# Designing a minibinder against a bacterial amino acid-binding protein

The target was a bacterial amino acid-binding protein.

Target sequence: MKLNQLSVFLENKPGRLSHPCKALAEAGINLLTLSLADTQQFGILRLIVRDWEKARDVLTQAGCVVRVTEVVAIEVADRPGGLEEVLKVIEAEGVNIEYMYAFTFRSHDRAVLVFRFDAPDAAIKTLQAKGVNVLQDVELYKLVEQ

Starting binder sequence: SEEEALRALRALLRDRIERNRIDASLHDADGYLVLVVRRGGKTTIAAIDRTLRAAVAAFRRHGALTPADEREALRYVR

In silico complex, binder last:
Amino acid sequence: MKLNQLSVFLENKPGRLSHPCKALAEAGINLLTLSLADTQQFGILRLIVRDWEKARDVLTQAGCVVRVTEVVAIEVADRPGGLEEVLKVIEAEGVNIEYMYAFTFRSHDRAVLVFRFDAPDAAIKTLQAKGVNVLQDVELYKLVEQ
Amino acid sequence: SEEEALRALRALLRDRIERNRIDASLHDADGYLVLVVRRGGKTTIAAIDRTLRAAVAAFRRHGALTPADEREALRYVR
């Protein structure tokens, strides 16, 4: 139920994304989704890819500071209030959401969000108990590839 | 615990940064301790966890970092 995200730690300067993105492109690695988080001190490029071990090795050989971070993919109703329904379940359990970002994929009424939790096992358990679909990596790959 | 080991490591790094007047900062991000050091117009970023896994294990077992683990942690802030 947990996925491996890559976290690429970057200087805050113009052009910082070009180097890691070029390395991935030259290795033929498609991104399923990404997010860029930024502080005054540094940035974090967060990546979901199918072959994360290969992507990690490619980025490491390119001189990037890359690490593996556990995240959870959750299906959410793509309508007003859909995210709120999921947030209520998480908040009732007292689990903190450290960050989240979306997948882009085609679906009539469903979206997939990536969450990082401080207590992921507790989050997964309560979400499943409330009938929220917590995706496995195989299910996620099928949805993205359609 | 791993949390106690990381707290000790943060305190060690902060003490060294202050004593050596290093332009640096410590951050928690994505499950890692991120050290940002600025020297001579260059920025160095270290995501500290994997290189100190043995140190965390030793701290959990003995309540202290070994001298070798301390030296490894401090090489970024010398």

All structures and effects on binding described here were computed predictions, not measurements.

## Mutant 1

The binder changes His27→Val/Ala29→Val/Ile45→Phe were predicted to weaken binding greatly. In the starting design, the first parent sequence, His27 and Ala29 on strand 1 lay against target Phe42, and Ile45 on strand 3 met target Phe9, Leu10 and Glu11. The mutant could not be placed reliably on the target. Added bulk at positions 29 and 45 may have spoiled the fit, but losing the histidine could also have mattered.

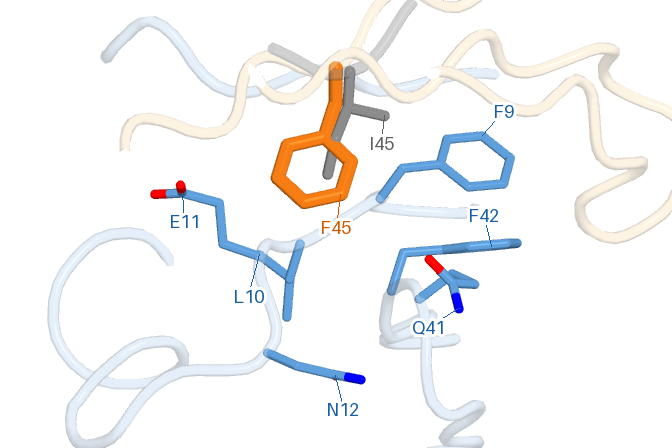
Ile45→Phe laid onto the parent's pose, with the old side chain gray, the new one orange and target residues, including Phe9, Leu10 and Glu11, blue. Each close-up shows one of several predicted models, with close polar atoms joined by dashes; only those that persist from model to model count as bonds in the text.

## Mutant 2

Val34→Leu/Val36→Ile/Arg38→Met, all on binder strand 2, left predicted affinity about the same. Leu34 still touched target Phe9 and Phe42, and Ile36 reached target Gln41 as well as Phe42. Met38 lost the arginine's hydrogen bond to target Gln41. The aromatic patch apparently accepted slightly larger aliphatic side chains, although gains and losses may have cancelled. The parent sequence was kept.

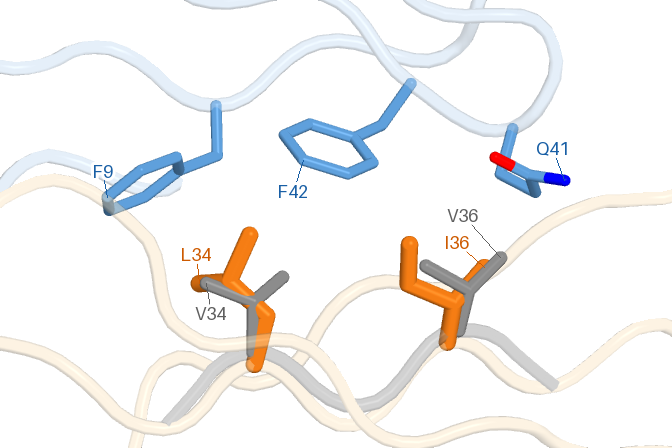
Val34→Leu/Val36→Ile beside target Phe9, Gln41 and Phe42.

## Mutant 3

A binder carrying His27→Met/Gly31→Val/Val36→Thr came out far behind in the prediction. Its position on the target was uncertain. In the parent sequence, His27 and Val36 both rested against target Phe42, while Gly31 grazed target Arg116 from a loop. Valine may have restricted that loop, or the threonine hydroxyl may have suited the aromatic ring poorly.

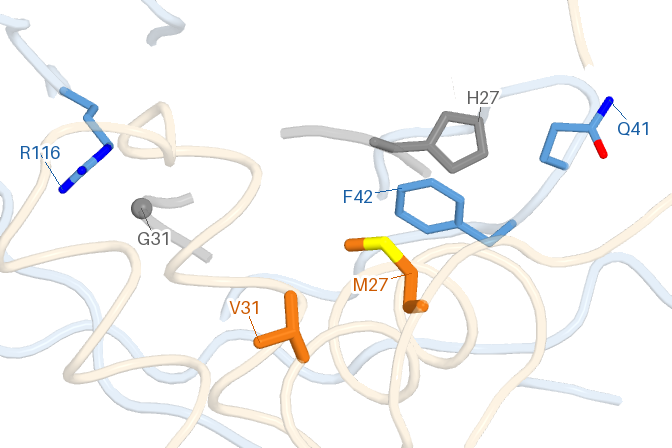
His27→Met/Gly31→Val laid onto the parent's pose, near target Gln41, Phe42 and Arg116.

## Mutant 4

Arg21→Gly/Ile48→Val/Ala57→Glu was expected to enhance affinity. These binder positions, in a loop, strand 3 and helix 2 respectively, made no lasting contact with the target before or after. Nearby, binder Ala47 stopped packing against target Arg67. The contacts did not explain the gain, which may have come through the binder's own fold. This mutant became the parent sequence.

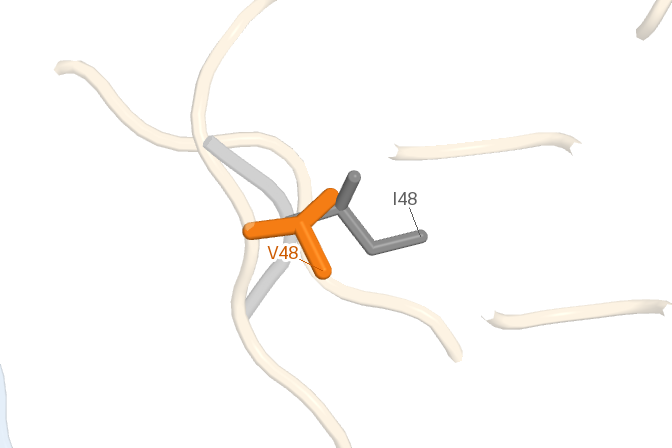
Ile48→Val, with no target residue close enough to be drawn.

## Mutant 5

With His27→Phe/Thr43→Arg/Ile45→Leu, the binder came out behind in the prediction. Phe27 kept the histidine's contacts with target Gln41 and Phe42. Thr43 had touched target Glu11, whereas Arg43 hydrogen-bonded to target Gln41. Leu45 added contacts with target Phe9 and Phe42 and a backbone hydrogen bond to Glu11. Extra contacts thus did not guarantee a better design, and the cause of the setback was unclear.

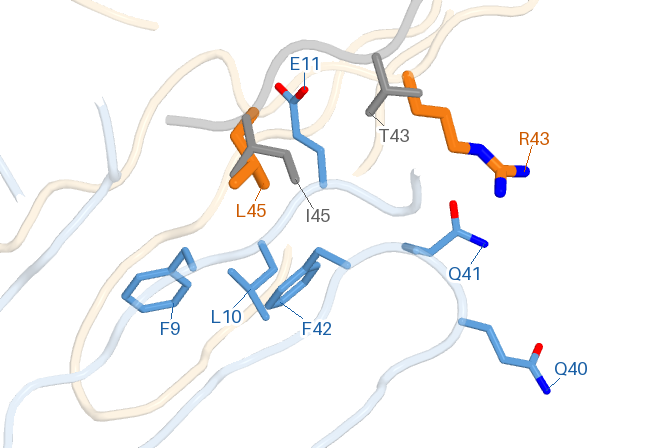
Thr43→Arg/Ile45→Leu among target Phe9, Leu10, Glu11, Gln41 and Phe42.

## Mutant 6

Ser25→Val/Ala29→Val, on binder strand 1, was predicted to destabilize the complex severely. Val25 sat against target Gln41, which the serine had only brushed, and Val29 reached target Ile44 in addition to Phe42. Meanwhile, binder His27 lost its packing and Arg38 its hydrogen bond with target Gln41, and binder Asp30 lost contact with target Ile44. The branched valines may have made their contacts by displacing better-placed neighbours.

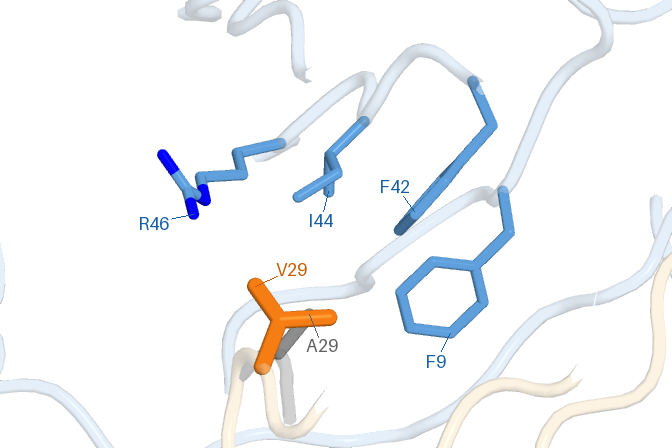
Ala29→Val near target Phe9, Phe42, Ile44 and Arg46.

## Mutant 7

The binder changes Tyr32→Phe/Val34→Thr/Ala46→Ser were expected to reduce affinity sharply. No dependable model of the complex emerged. Phe32 lacked the hydroxyl of Tyr32, the strand 2 residue that had hydrogen-bonded to the backbone of target Val68. Thr34 put a polar group where valine had met target Phe9 and Phe42. Either seemed a likelier cause than the change at Ala46, which had scarcely reached target Val65.

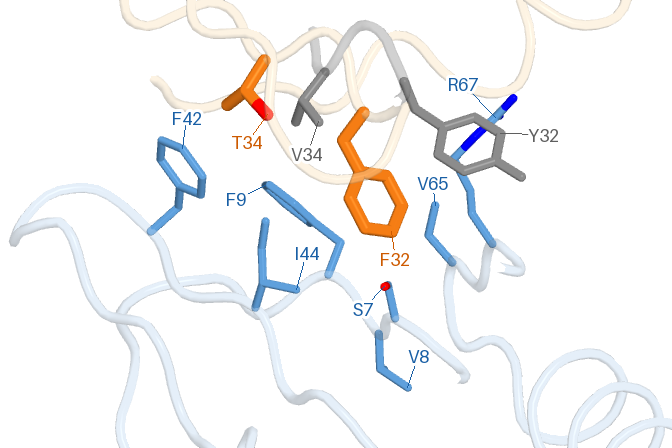
Tyr32→Phe/Val34→Thr with target residues including Phe9, Phe42 and Arg67.

## Mutant 8

Tyr32→Glu/Ala46→Leu put the binder far behind in the prediction. Glu32 touched target Phe9 and formed a salt bridge with target Arg67, which also paired with binder Asp49. However, the tyrosine's packing and hydrogen bond with target Val68 were gone, and Leu46 found no stable partner. Charge pairing apparently could not replace the tyrosine, although the leucine may have shared the blame.

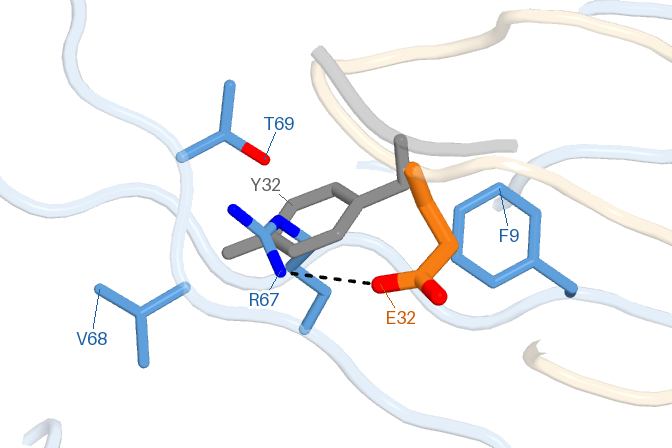
Tyr32→Glu beside target Phe9, Arg67, Val68 and Thr69.

## Mutant 9

His27→Ile/Val34→Glu in the binder was predicted to weaken binding greatly, and the bound arrangement was left unresolved. Val34 had lain against target Phe9 and Phe42, where burying a carboxylate would probably be costly. Ile27 also removed the flat ring that had met target Gln41 and Phe42, so the two effects could not be separated.

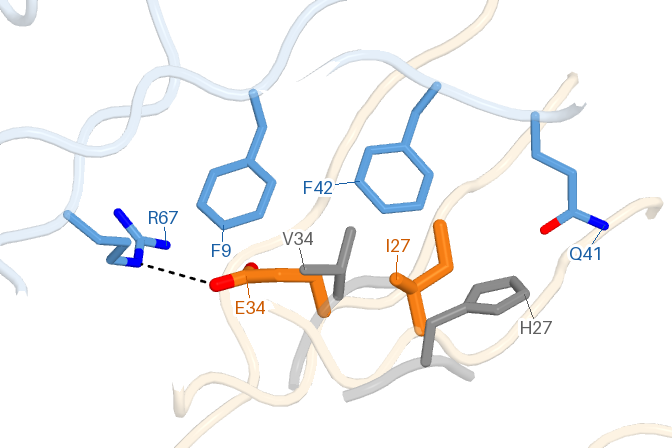
His27→Ile/Val34→Glu with target Phe9, Gln41, Phe42 and Arg67.

## Mutant 10

Arg38→Lys/Leu52→Pro/Arg61→Glu was expected to reduce affinity. Binder Arg38 had hydrogen-bonded to both the side chain and the backbone of target Gln41, but lysine, lacking the broad guanidinium group, only skimmed that residue. Positions 52 and 61 on binder helix 2 stayed out of the interface. The lost bonds may have outweighed a new salt bridge between binder Asp49 and target Arg67.

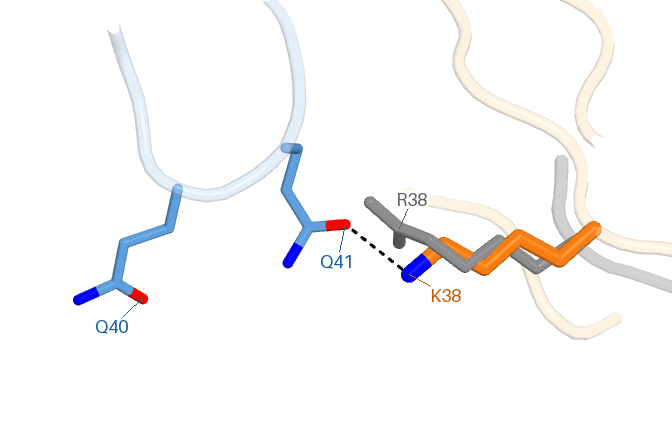
Arg38→Lys next to target Gln40 and Gln41.

## Mutant 11

Together, Asp30→Ala/Ala46→Gln were predicted to destabilize the complex severely. From its loop, binder Asp30 had formed a salt bridge with target Arg46, hydrogen bonds with target Gln5 and Ser7, and a backbone hydrogen bond with target Thr69. Alanine could supply none of the carboxylate's bonds. This probably explained why no clear binding mode was found, although Gln46, near target Val65, was not tested alone.

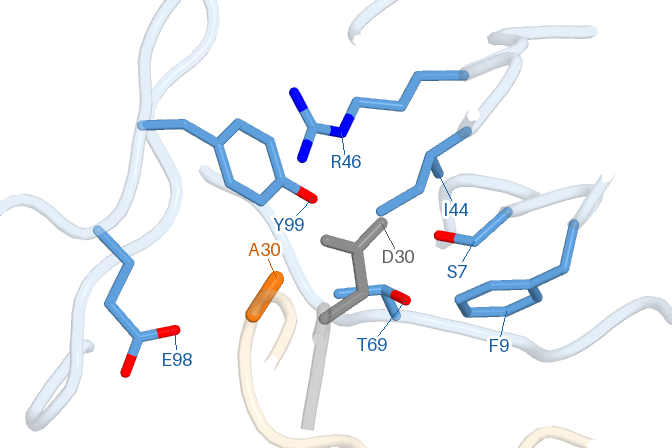
Asp30→Ala among target residues including Ser7, Arg46, Thr69 and Tyr99.

## Mutant 12

The binder with Gly31→Trp/Tyr32→Leu/Ile45→Tyr came out far behind in the prediction and could not be positioned with confidence. Leu32 had no hydroxyl to offer the backbone of target Val68. Large rings replaced both the loop glycine and the isoleucine that had met target Leu10 and Glu11, so crowding was another plausible cause.

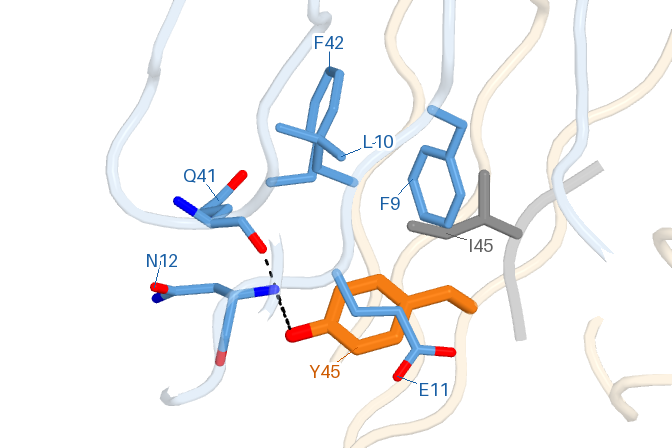
Ile45→Tyr near target Phe9, Leu10, Glu11 and Phe42.

## Mutant 13

On binder strand 1, Ser25→Asn/His27→Leu was expected to reduce affinity greatly. The new contacts were too uncertain to read. Ser25 had been marginal to the interface, whereas His27 had leaned on target Gln41 and Phe42. Valine, methionine, isoleucine and leucine at binder position 27 had now all accompanied large losses, and phenylalanine a smaller one. This suggested a preference for a flat ring, although each mutant carried other changes.

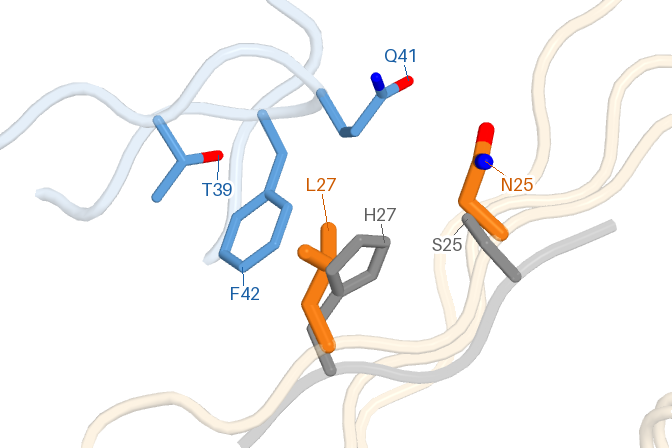
Ser25→Asn/His27→Leu beside target Thr39, Gln41 and Phe42.

## Mutant 14

Binding was predicted to weaken sharply with Asp30→Ser/Tyr32→Met, and no trustworthy complex was obtained. Binder Ser30 had no charge to pair with target Arg46, and Met32 could not reproduce the tyrosine's hydrogen bond to target Val68. The binder had probably lost two neighbouring anchors at once.

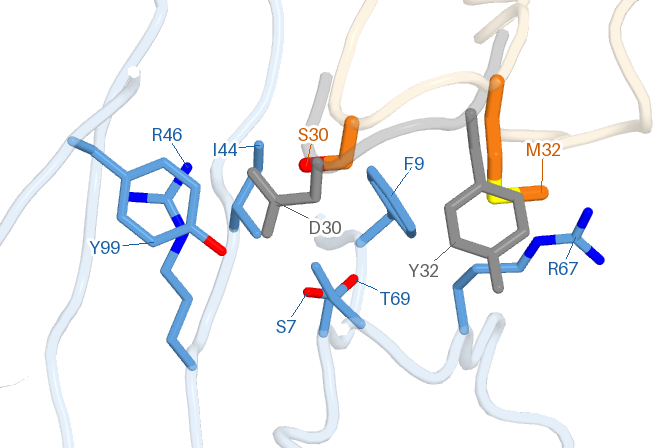
Asp30→Ser/Tyr32→Met with target residues including Ser7, Arg46, Arg67 and Thr69.

## Mutant 15

Binding was predicted to strengthen greatly with Arg10→Met/Leu52→Pro. Neither binder position, on helix 1 and helix 2 respectively, engaged the target before or after, so the contacts offered no explanation. An effect on the fold supporting the strands was possible. Pro52 had also appeared in mutant 10, which fell behind, but neither change was tested alone and neither could take the credit. Both were carried into the new parent sequence.

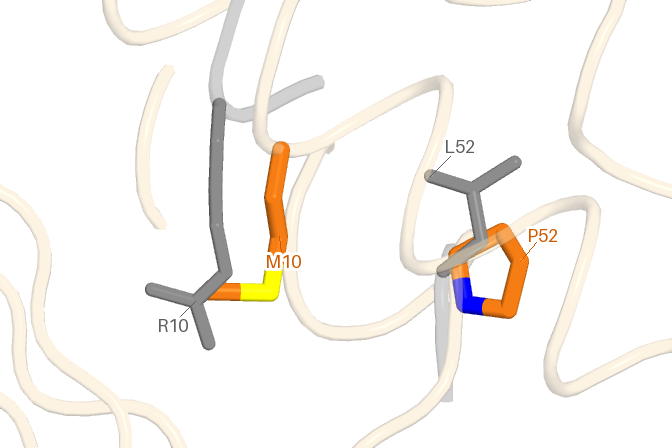
Arg10→Met/Leu52→Pro, with the old binder laid onto the new pose and no target residue close enough to be drawn.

## Mutant 16

The binder changes Ser25→Asp/Ala29→Val/Asp30→Asn were predicted to destabilize the complex severely. Asp25 made fuller contact with target Gln41, while Val29 only grazed target Phe42 and Ile44. Asn30 hydrogen-bonded to target Arg46 and Glu98, but lost the salt bridge and the bonds to target Gln5, Ser7 and Thr69. Because asparagine resembles aspartate in shape, the charge seemed important, although Val29 had also featured in two earlier large losses.

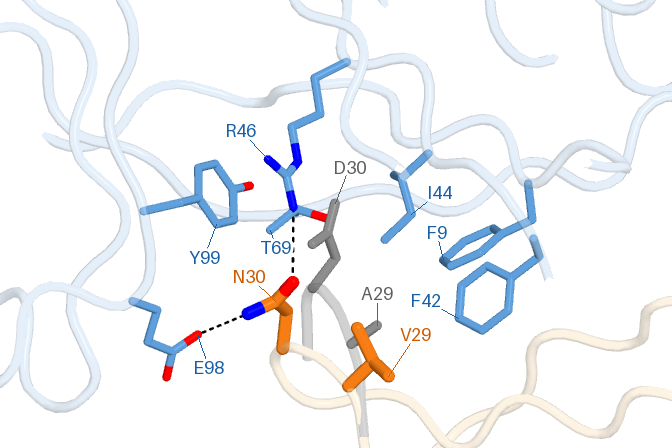
Ala29→Val/Asp30→Asn among target Phe42, Ile44, Arg46, Glu98 and Tyr99.

## Mutant 17

Ser25→Phe/Tyr32→Asp/Thr43→Ser left the binder behind in the prediction. Phe25 settled against target Gln41, and Ser43 still touched target Glu11 but without the threonine's hydrogen bond. Binder Asp32 and Asp49 formed salt bridges with target Arg67. The contacts with target Val68 disappeared, however, as did the backbone bond from binder Asp30 to target Thr69. As in mutant 8, an acid appeared to be a poor substitute for the tyrosine.

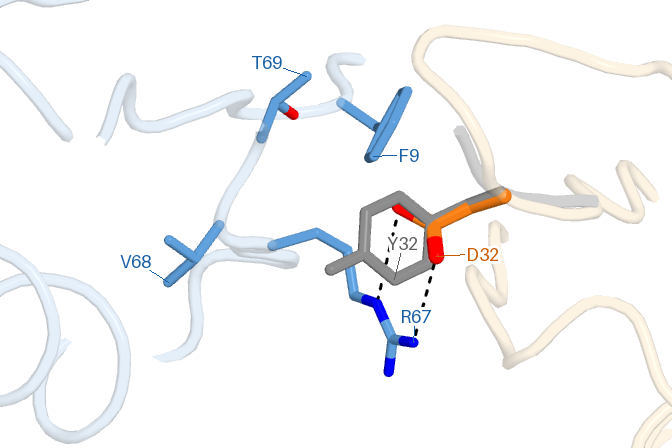
Tyr32→Asp beside target Phe9, Arg67, Val68 and Thr69.

## The final design and what the target favored

Mutant 15 was the best design, combining Arg21→Gly/Ile48→Val/Ala57→Glu with Arg10→Met/Leu52→Pro. It came out far ahead of the starting binder in the prediction, with a confidently modelled interface.

Final binder sequence: SEEEALRALMALLRDRIERNGIDASLHDADGYLVLVVRRGGKTTIAAVDRTPRAAVEAFRRHGALTPADEREALRYVR

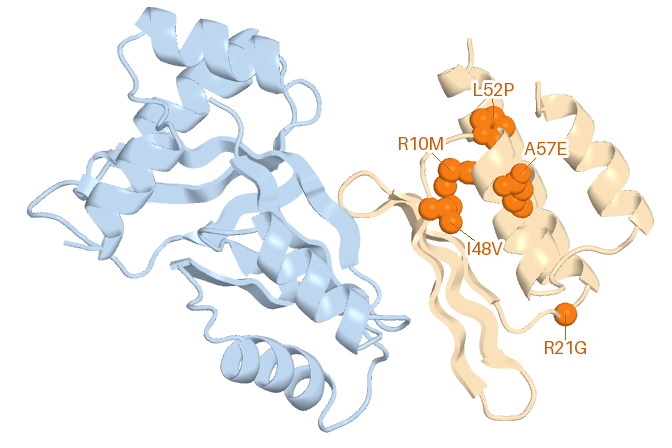
The final complex, with the target pale blue, the binder pale orange and side chains that differ from the start as orange spheres.

The predictions favored keeping the original binding face, since both gains came from changes outside it. Because changes were always made in groups, the preferences at single positions remained inferences.

Two binder residues appeared to anchor the complex: a negatively charged Asp30 facing target Gln5, Ser7 and Arg46, and Tyr32, with a ring and hydroxyl for target Arg67 and Val68. Target Phe9 and Phe42 favored a nonpolar surface made of binder Ala29, Val34, Val36, Ile45 and Ala47, with room for slightly larger aliphatic side chains at 34 and 36. Around this patch, the predictions favored the binder's His27 ring against target Gln41 and Phe42, and hydrogen bonds from binder Arg38 and Thr43 to target Gln41 and Glu11 respectively.

The predictions disfavored binders that neutralized position 30, replaced His27 or Tyr32, put polar groups at 34 or 36, enlarged 29 or 31, or placed an aromatic ring at 45. New contacts and salt bridges did not rescue the mutants that gave up either anchor.